The site on integration host factor subunit alpha poses a problem of mixed chemistry. Its helices and neighbouring strands present valines and leucines, which favour burial, alongside glutamates, serines and a glutamine, which need polar partners or water. A small helical binder has to cover the first group without stranding the second. Nothing here has been tested at the bench: the structures and all effects on binding are a model's predictions.

Target sequence: MAGKTVTRADLSEAVYHQVGLSRTESAALVETVLSEICSCLASGETVKLSSFGSFVVRSKGKRVGRNPKTGVEVAIEPRQVMVFKPSNVLKAKINGLNGAGEHDDD

Starting binder, 86 residues: DLEEAIAIINPLASALQLAARRMKRAGDNDLEKYEEMYRFADKLADRVKELAEKYDDEEAKELFKDLEEFKEKLEKMIKEAKEANQ

Structure prediction before any mutation:
Amino acid sequence: MAGKTVTRADLSEAVYHQVGLSRTESAALVETVLSEICSCLASGETVKLSSFGSFVVRSKGKRVGRNPKTGVEVAIEPRQVMVFKPSNVLKAKINGLNGAGEHDDD
Amino acid sequence: DLEEAIAIINPLASALQLAARRMKRAGDNDLEKYEEMYRFADKLADRVKELAEKYDDEEAKELFKDLEEFKEKLEKMIKEAKEANQ
Repeated sequence: MAGKTVTRADLSEAVYHQVGLSRTESAALVETVLSEICSCLASGETVKLSSFGSFVVRSKGKRVGRNPKTGVEVAIEPRQVMVFKPSNVLKAKINGLNGAGEHDDD
Repeated sequence: DLEEAIAIINPLASALQLAARRMKRAGDNDLEKYEEMYRFADKLADRVKELAEKYDDEEAKELFKDLEEFKEKLEKMIKEAKEANQ
């Protein structure tokens, strides 16, 4: 299969097929979940999703940057960044159990 | 299949539980939002119950119990939100 960018519509389709909600309900559930994740991260809280992973918000401290117009060094104010840490279940799915993989090495 | 369905339902359930805990902590009394989460949890539980029965799967049975417990917590939050909105 050629690489494809998964969209919000594709997520809703997966919910429709695997969970058995109506198409309207599936879209609403996806929107609710994404909205809550966004709201939680915007408040600086960690989002932990079972069997998927954790989204962690961290502060970067003050640092020195360079003004791209002048080349002059300036202080850069602290800001928030987000890091995603996959669960062990997700890592296993990524690394080779997708095709009913077997561990044949000794 | 069973493994794929559970892989989708687990994080959805986690996200709903997170949302409910955050609303309760904040004293948020948005009744429509709590009721919507209850309806989602109920439908997820129905699907998981089907899977648990069809495959006699222990992980699905455990997830069903977790979803039913979450629904009970939502019922309490709905009751509290109704009282606060009086």

The binder meets the target mainly through its first two helices. Each trial alters the template, meaning the best design so far, and is judged against it.

## Trial 1: Arg22→Tyr

Arg22, on the binder's first helix, lies against the target's Cys40, hydrogen-bonds to its Ser43 and forms a salt bridge with its Glu45. The replacement is predicted to destabilize the complex severely. Tyrosine keeps only the Cys40 contact, and binder Leu12 loses touch with target Val33. A neutral ring probably cannot stand in for a long, charged side chain at this acidic spot.

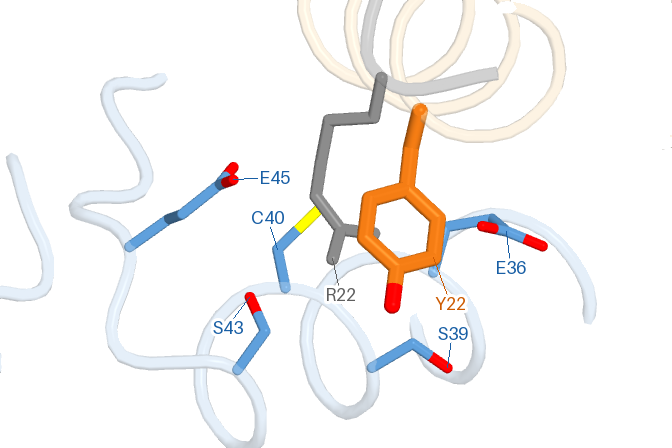
Arg22→Tyr near target Glu36, Cys40, Ser43 and Glu45, with the old side chain gray, the new one orange and target residues blue. The close-ups each come from a single predicted structure, whose polar contacts are dashed; the discussion ignores those that don't recur across predictions.

## Trial 2: Pro11→Gly

Binder Pro11, in the first helix, rests on the target's Phe52. Glycine here brings a large predicted loss. It only grazes target Leu49, while binder Ser14 loses its hold on target Leu49 and Ser50, and binder Leu12 on target Val33. Trading a rigid ring for the most flexible residue likely loosens this whole stretch.

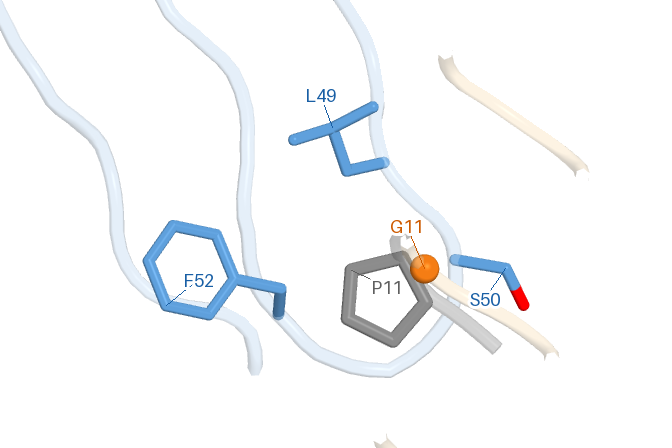
Pro11→Gly beside target Leu49, Ser50 and Phe52.

## Trial 3: Phe40→Ile

From the binder's second helix, Phe40 covers target Ala28 and Leu29. The isoleucine variant is predicted to bind far more weakly. It reaches Leu29 but not Ala28, which suggests that hydrophobicity alone is insufficient and that the ring's breadth suits this surface.

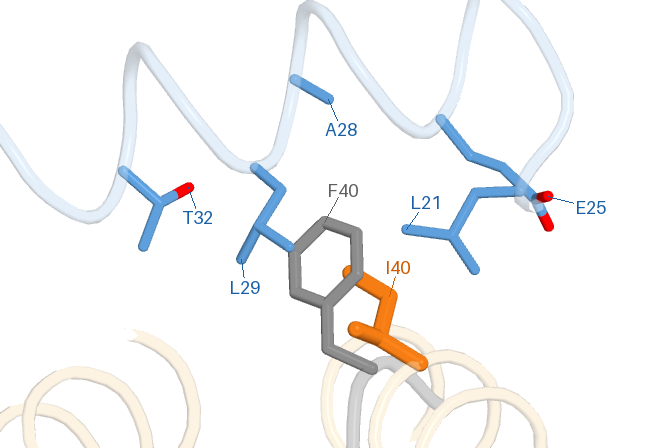
Phe40→Ile facing target Leu21, Glu25, Ala28, Leu29 and Thr32.

## Trial 4: Arg25→Met/Arg47→Asp

Binder Arg25 pairs with target Glu45. Binder Arg47, on the second helix, hydrogen-bonds to the backbone of target Gln18 and leans on target Val19. Together the replacements are predicted to be very harmful. Methionine finds no lasting partner, aspartate retains only Val19, and binder Leu12 again leaves target Val33. Lost polar links at both ends of the site are a plausible cause, though the blame cannot be divided.

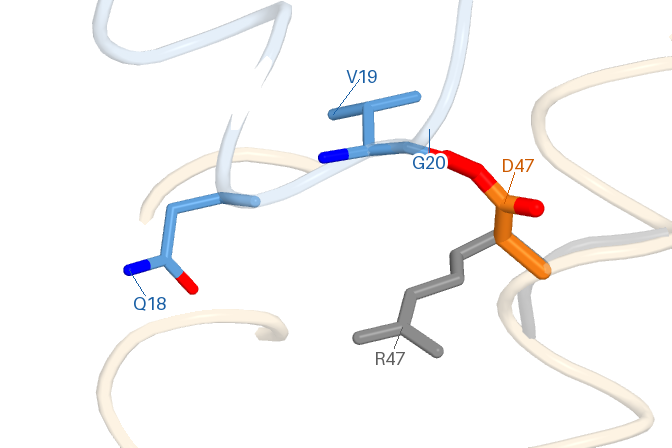
Arg47→Asp near target Gln18, Val19 and Gly20.

## Trial 5: Glu4→Asp/Phe40→Ala

Near the binder's N-terminus, Glu4 hydrogen-bonds to target Gln18, while binder Phe40 spans target Ala28 and Leu29. Shortening both is predicted to destabilize the complex. Aspartate hardly reaches Gln18 and alanine hardly reaches Leu29, although binder Arg22 gains a hydrogen bond to the backbone of target Ser39. Lost reach is the likely cost, but the contacts do not explain why this pair fares less badly than Phe40→Ile.

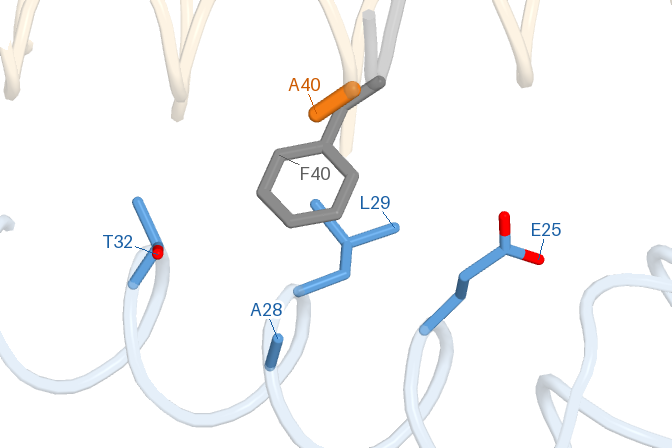
Phe40→Ala opposite target Glu25, Ala28, Leu29 and Thr32.

## Trial 6: Ser14→Thr/Arg47→Ile

Binder Ser14, in the first helix, touches target Leu49 and hydrogen-bonds to the backbone of target Ser50. Binder Arg47 engages target Val19 and the Gln18 backbone. The predicted loss is large. Both new residues keep the nonpolar contact and drop the hydrogen bond, and a new contact between binder Ile8 and target Val19 does not compensate. Either missing bond could be responsible.

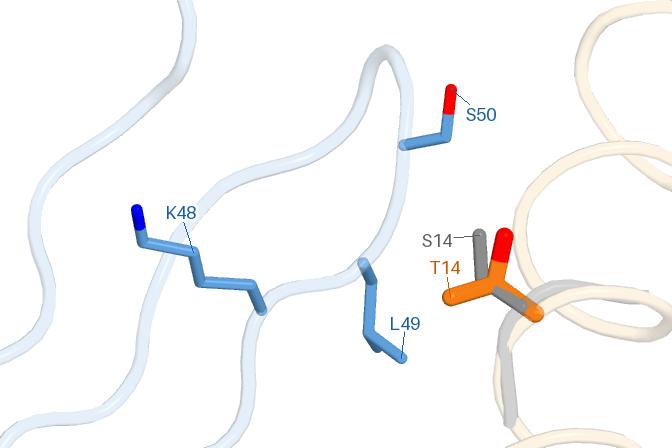
Ser14→Thr alongside target Lys48, Leu49 and Ser50.

## Trial 7: Ala15→Val/Ala19→Lys

These alanines sit one turn apart on the binder's first helix, Ala15 against target Val33 and Ala19 against target Glu36. The pair of replacements is predicted to stabilize the complex, and both enter the template.

The binder's new Val15 contacts target Val33, Glu36, Ile37 and Leu49, apparently filling a hollow that alanine left open. Binder Lys19 lies along Glu36, where its charge should be welcome, though no salt bridge appears. The gain comes even though binder Ser14 gives up its Leu49 packing and Ser50 bond, and binder Arg22 its bond to target Ser43. Neither replacement can take sole credit.

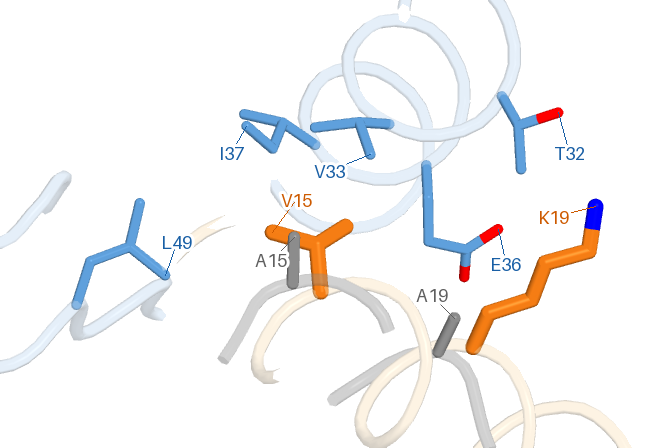
Ala15→Val/Ala19→Lys among target Thr32, Val33, Glu36, Ile37 and Leu49.

## Trial 8: Arg47→Tyr

In the new template, binder Arg47 still bonds to the backbone of target Gln18 and rests on target Val19. With tyrosine, the design is predicted to bind more weakly. Yet tyrosine preserves both interactions and adds packing against Gln18. Elsewhere, binder Pro11 picks up target Leu49 and binder Leu44 loses Val19. The contacts give no clear explanation, though arginine's charge or flexibility may matter beyond the hydrogen bond.

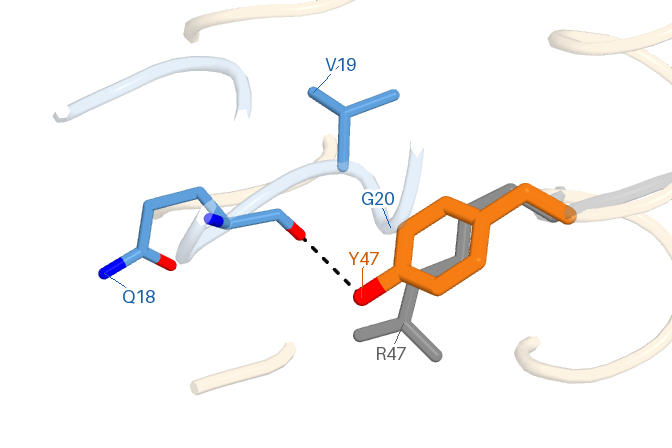
Arg47→Tyr next to target Gln18, Val19 and Gly20.

## Trial 9: Asp1→Tyr/Ile9→Thr

Asp1, at the binder's tip, only brushes target Gln18, whereas Ile9 in its first helix sits on target Val19. This combination is predicted to destabilize the complex greatly. Tyrosine stays as marginal as the aspartate, and threonine largely withdraws from Val19. The lost hydrophobic cover is the more visible suspect, but the change in terminal charge could contribute.

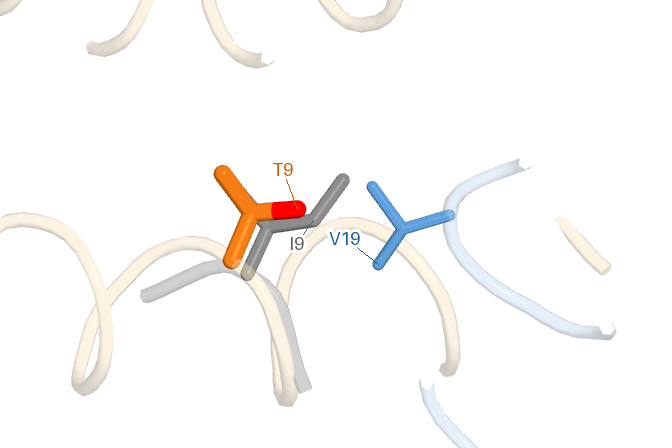
Ile9→Thr facing target Val19.

## Trial 10: Ser14→Tyr/Arg22→Lys

Binder Ser14 now only skims target Leu49. Binder Arg22 forms salt bridges with target Glu36 and Glu45, hydrogen-bonds to target Ser39 and lies on target Cys40. The replacements are predicted to be harmful. Tyrosine settles onto Leu49, but lysine keeps just Cys40 and Glu45. Binder Val15, Leu18 and Arg25 also lose target Leu49, Val47 and Glu45, respectively. Lysine's amine probably cannot serve as many partners as a guanidinium group, and the tyrosine may displace its neighbours.

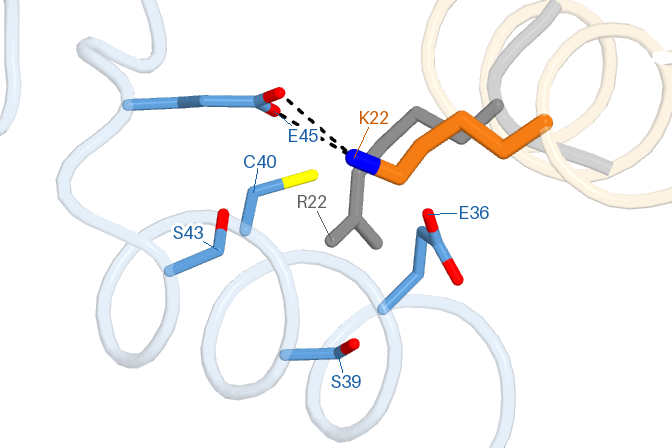
Arg22→Lys near target Glu36, Ser39, Cys40, Ser43 and Glu45.

## Trial 11: Ser14→Trp/Arg47→Leu

Binder Ser14 is again only in glancing contact with target Leu49, and binder Arg47 holds target Val19 and the Gln18 backbone. Binding is predicted to be far weaker. The modelled arrangement is too uncertain to assign contacts to either new residue. Tryptophan may crowd the interface and leucine cannot make arginine's hydrogen bond, but these are chemical guesses.

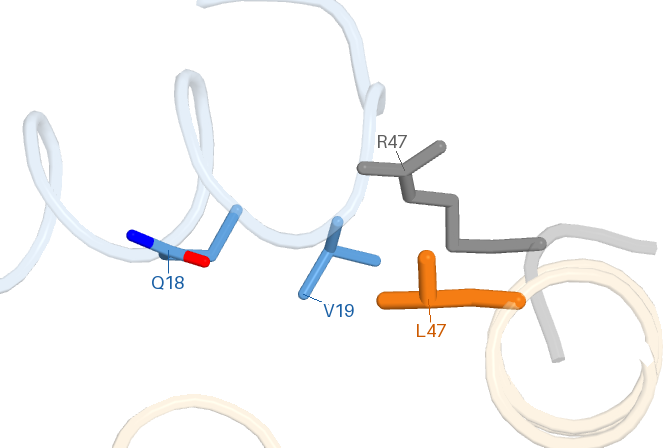
Arg47→Leu with target Gln18 and Val19.

## Trial 12: Lys33→Ala/Glu72→Lys

Lys33, on the binder's second helix, paired with target Glu36 at the start but has no persistent partner in this template. Neither has Glu72, on its third helix. The replacements are predicted to be harmless but bring no gain, so the template stays. Both positions remain clear of the target, which probably explains the tolerance, and binder Arg22 recovers its hydrogen bond to target Ser43.

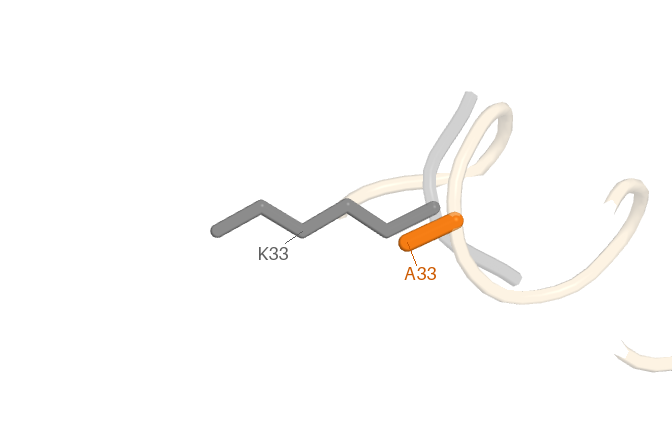
Lys33→Ala, with no target residue near enough to be drawn.

## Trial 13: Lys19→Leu

Binder Lys19 runs alongside target Glu36. Leucine in its place gives a predicted loss. The packing against Glu36 survives, so the difference is probably electrostatic: lysine offers both a hydrocarbon stem and a positive tip, whereas leucine sets only a nonpolar surface beside the carboxylate.

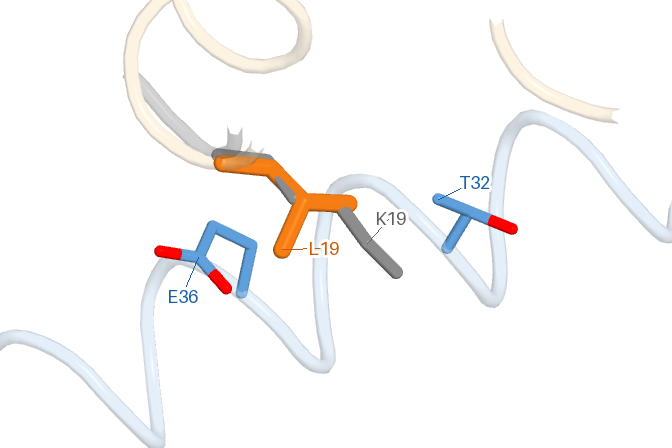
Lys19→Leu beside target Thr32 and Glu36.

## Trial 14: Leu12→His

Leu12, in the binder's first helix, lies against target Leu29 and Val33. Predicted binding is essentially unchanged with histidine, and the template is retained. The ring touches the same residues. That a more polar group does equally well suggests leucine's hydrophobic contact contributes little on balance.

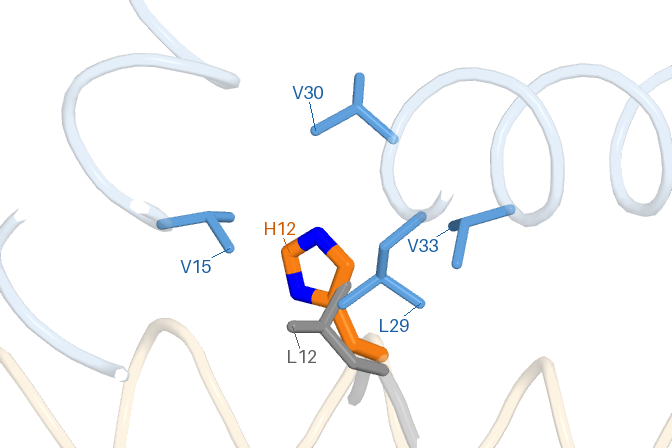
Leu12→His among target Val15, Leu29, Val30 and Val33.

## Trial 15: Ile8→Ala/Arg25→Ile

On the first helix, binder Ile8 presses against target Gln18, and binder Arg25 forms its salt bridge with target Glu45. The variant is predicted to bind more weakly. Alanine scarcely meets Gln18, and the new isoleucine has no consistent partner. Each replacement removes an interaction without supplying another, so either or both may account for the result.

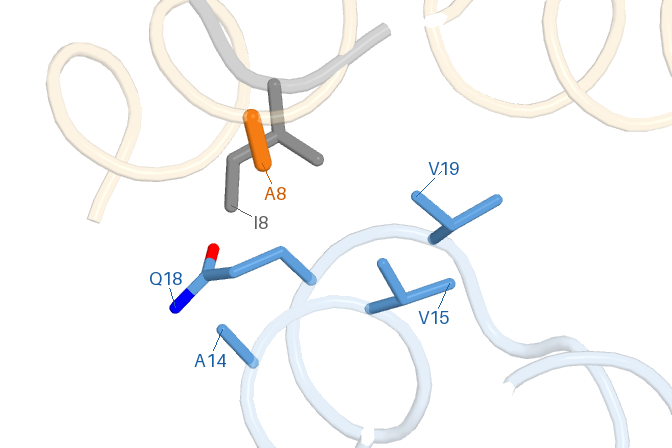
Ile8→Ala near target Ala14, Val15, Gln18 and Val19.

## Trial 16: Leu12→Ala

Binder Leu12 still contacts target Leu29 and Val33. Trimming it to alanine is predicted to be helpful, and the replacement joins the template. Alanine itself only grazes those residues, but binder Ile8 now packs against target Val15 and Val19, while binder Leu44 loses Val19. A small side chain may let the first helix seat more closely, which would also explain why the similarly bulky leucine and histidine fare alike.

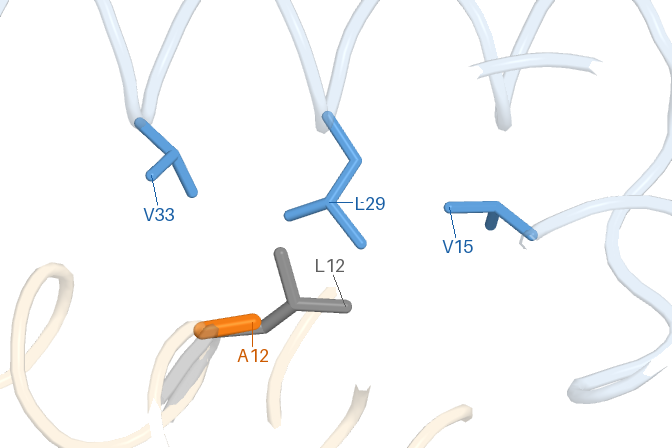
Leu12→Ala facing target Val15, Leu29 and Val33.

## Trial 17: Ser14→Thr

Binder Ser14 makes only faint contact with target Leu49. Threonine is predicted to be neutral and is not adopted. It packs against Leu49, but binder Val15 loses that residue and binder Leu18 loses target Val47, so the effects may cancel. This points toward Arg47→Ile as the problem in trial 6, although serine then had a hydrogen bond to lose.

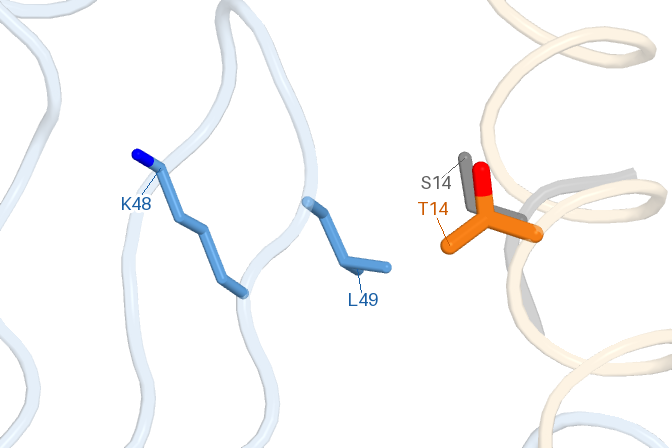
Ser14→Thr next to target Lys48 and Leu49.

## What this target wants

The best design is the template from trial 16, carrying Leu12→Ala/Ala15→Val/Ala19→Lys. It is predicted to bind far more tightly than the starting design, and its interface is modelled with confidence.

Final binder: DLEEAIAIINPAASVLQLKARRMKRAGDNDLEKYEEMYRFADKLADRVKELAEKYDDEEAKELFKDLEEFKEKLEKMIKEAKEANQ

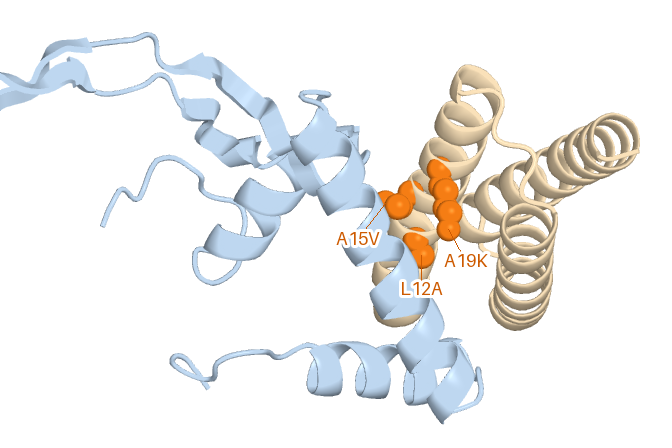
The final complex, with the target pale blue, the binder pale orange and side chains that differ from the start as orange spheres.

The predictions favor a first helix whose side chains are sized to the surface beneath them. That means alanine at binder position 12, valine at 15 against target Val33, Ile37 and Leu49, and isoleucines at 8 and 9 over the region of target Val19, although these valine and isoleucine preferences rest on paired replacements. Binder Pro11 was much preferred to glycine in the starting design, and position 14 does well with serine or threonine. On the second helix, the broad ring of Phe40 suits target Ala28 and Leu29.

Around this nonpolar centre, the predictions favor long, positive side chains: binder Lys19 beside target Glu36, Arg22 between target Glu36 and Glu45, probably Arg25 on Glu45, and Arg47 at the backbone of target Gln18. Binder Leu18, on target Cys40 and Val47, and binder Lys43, paired with target Glu25, also belong to the interface but were never varied.

The changes to avoid, by these predictions, are removing those positive charges, shrinking Phe40 and probably putting large rings at binder position 14. Extra contact is an unreliable guide here, since tyrosine at binder position 47 touches more and is predicted to lose, while alanine at 12 touches less and is predicted to gain.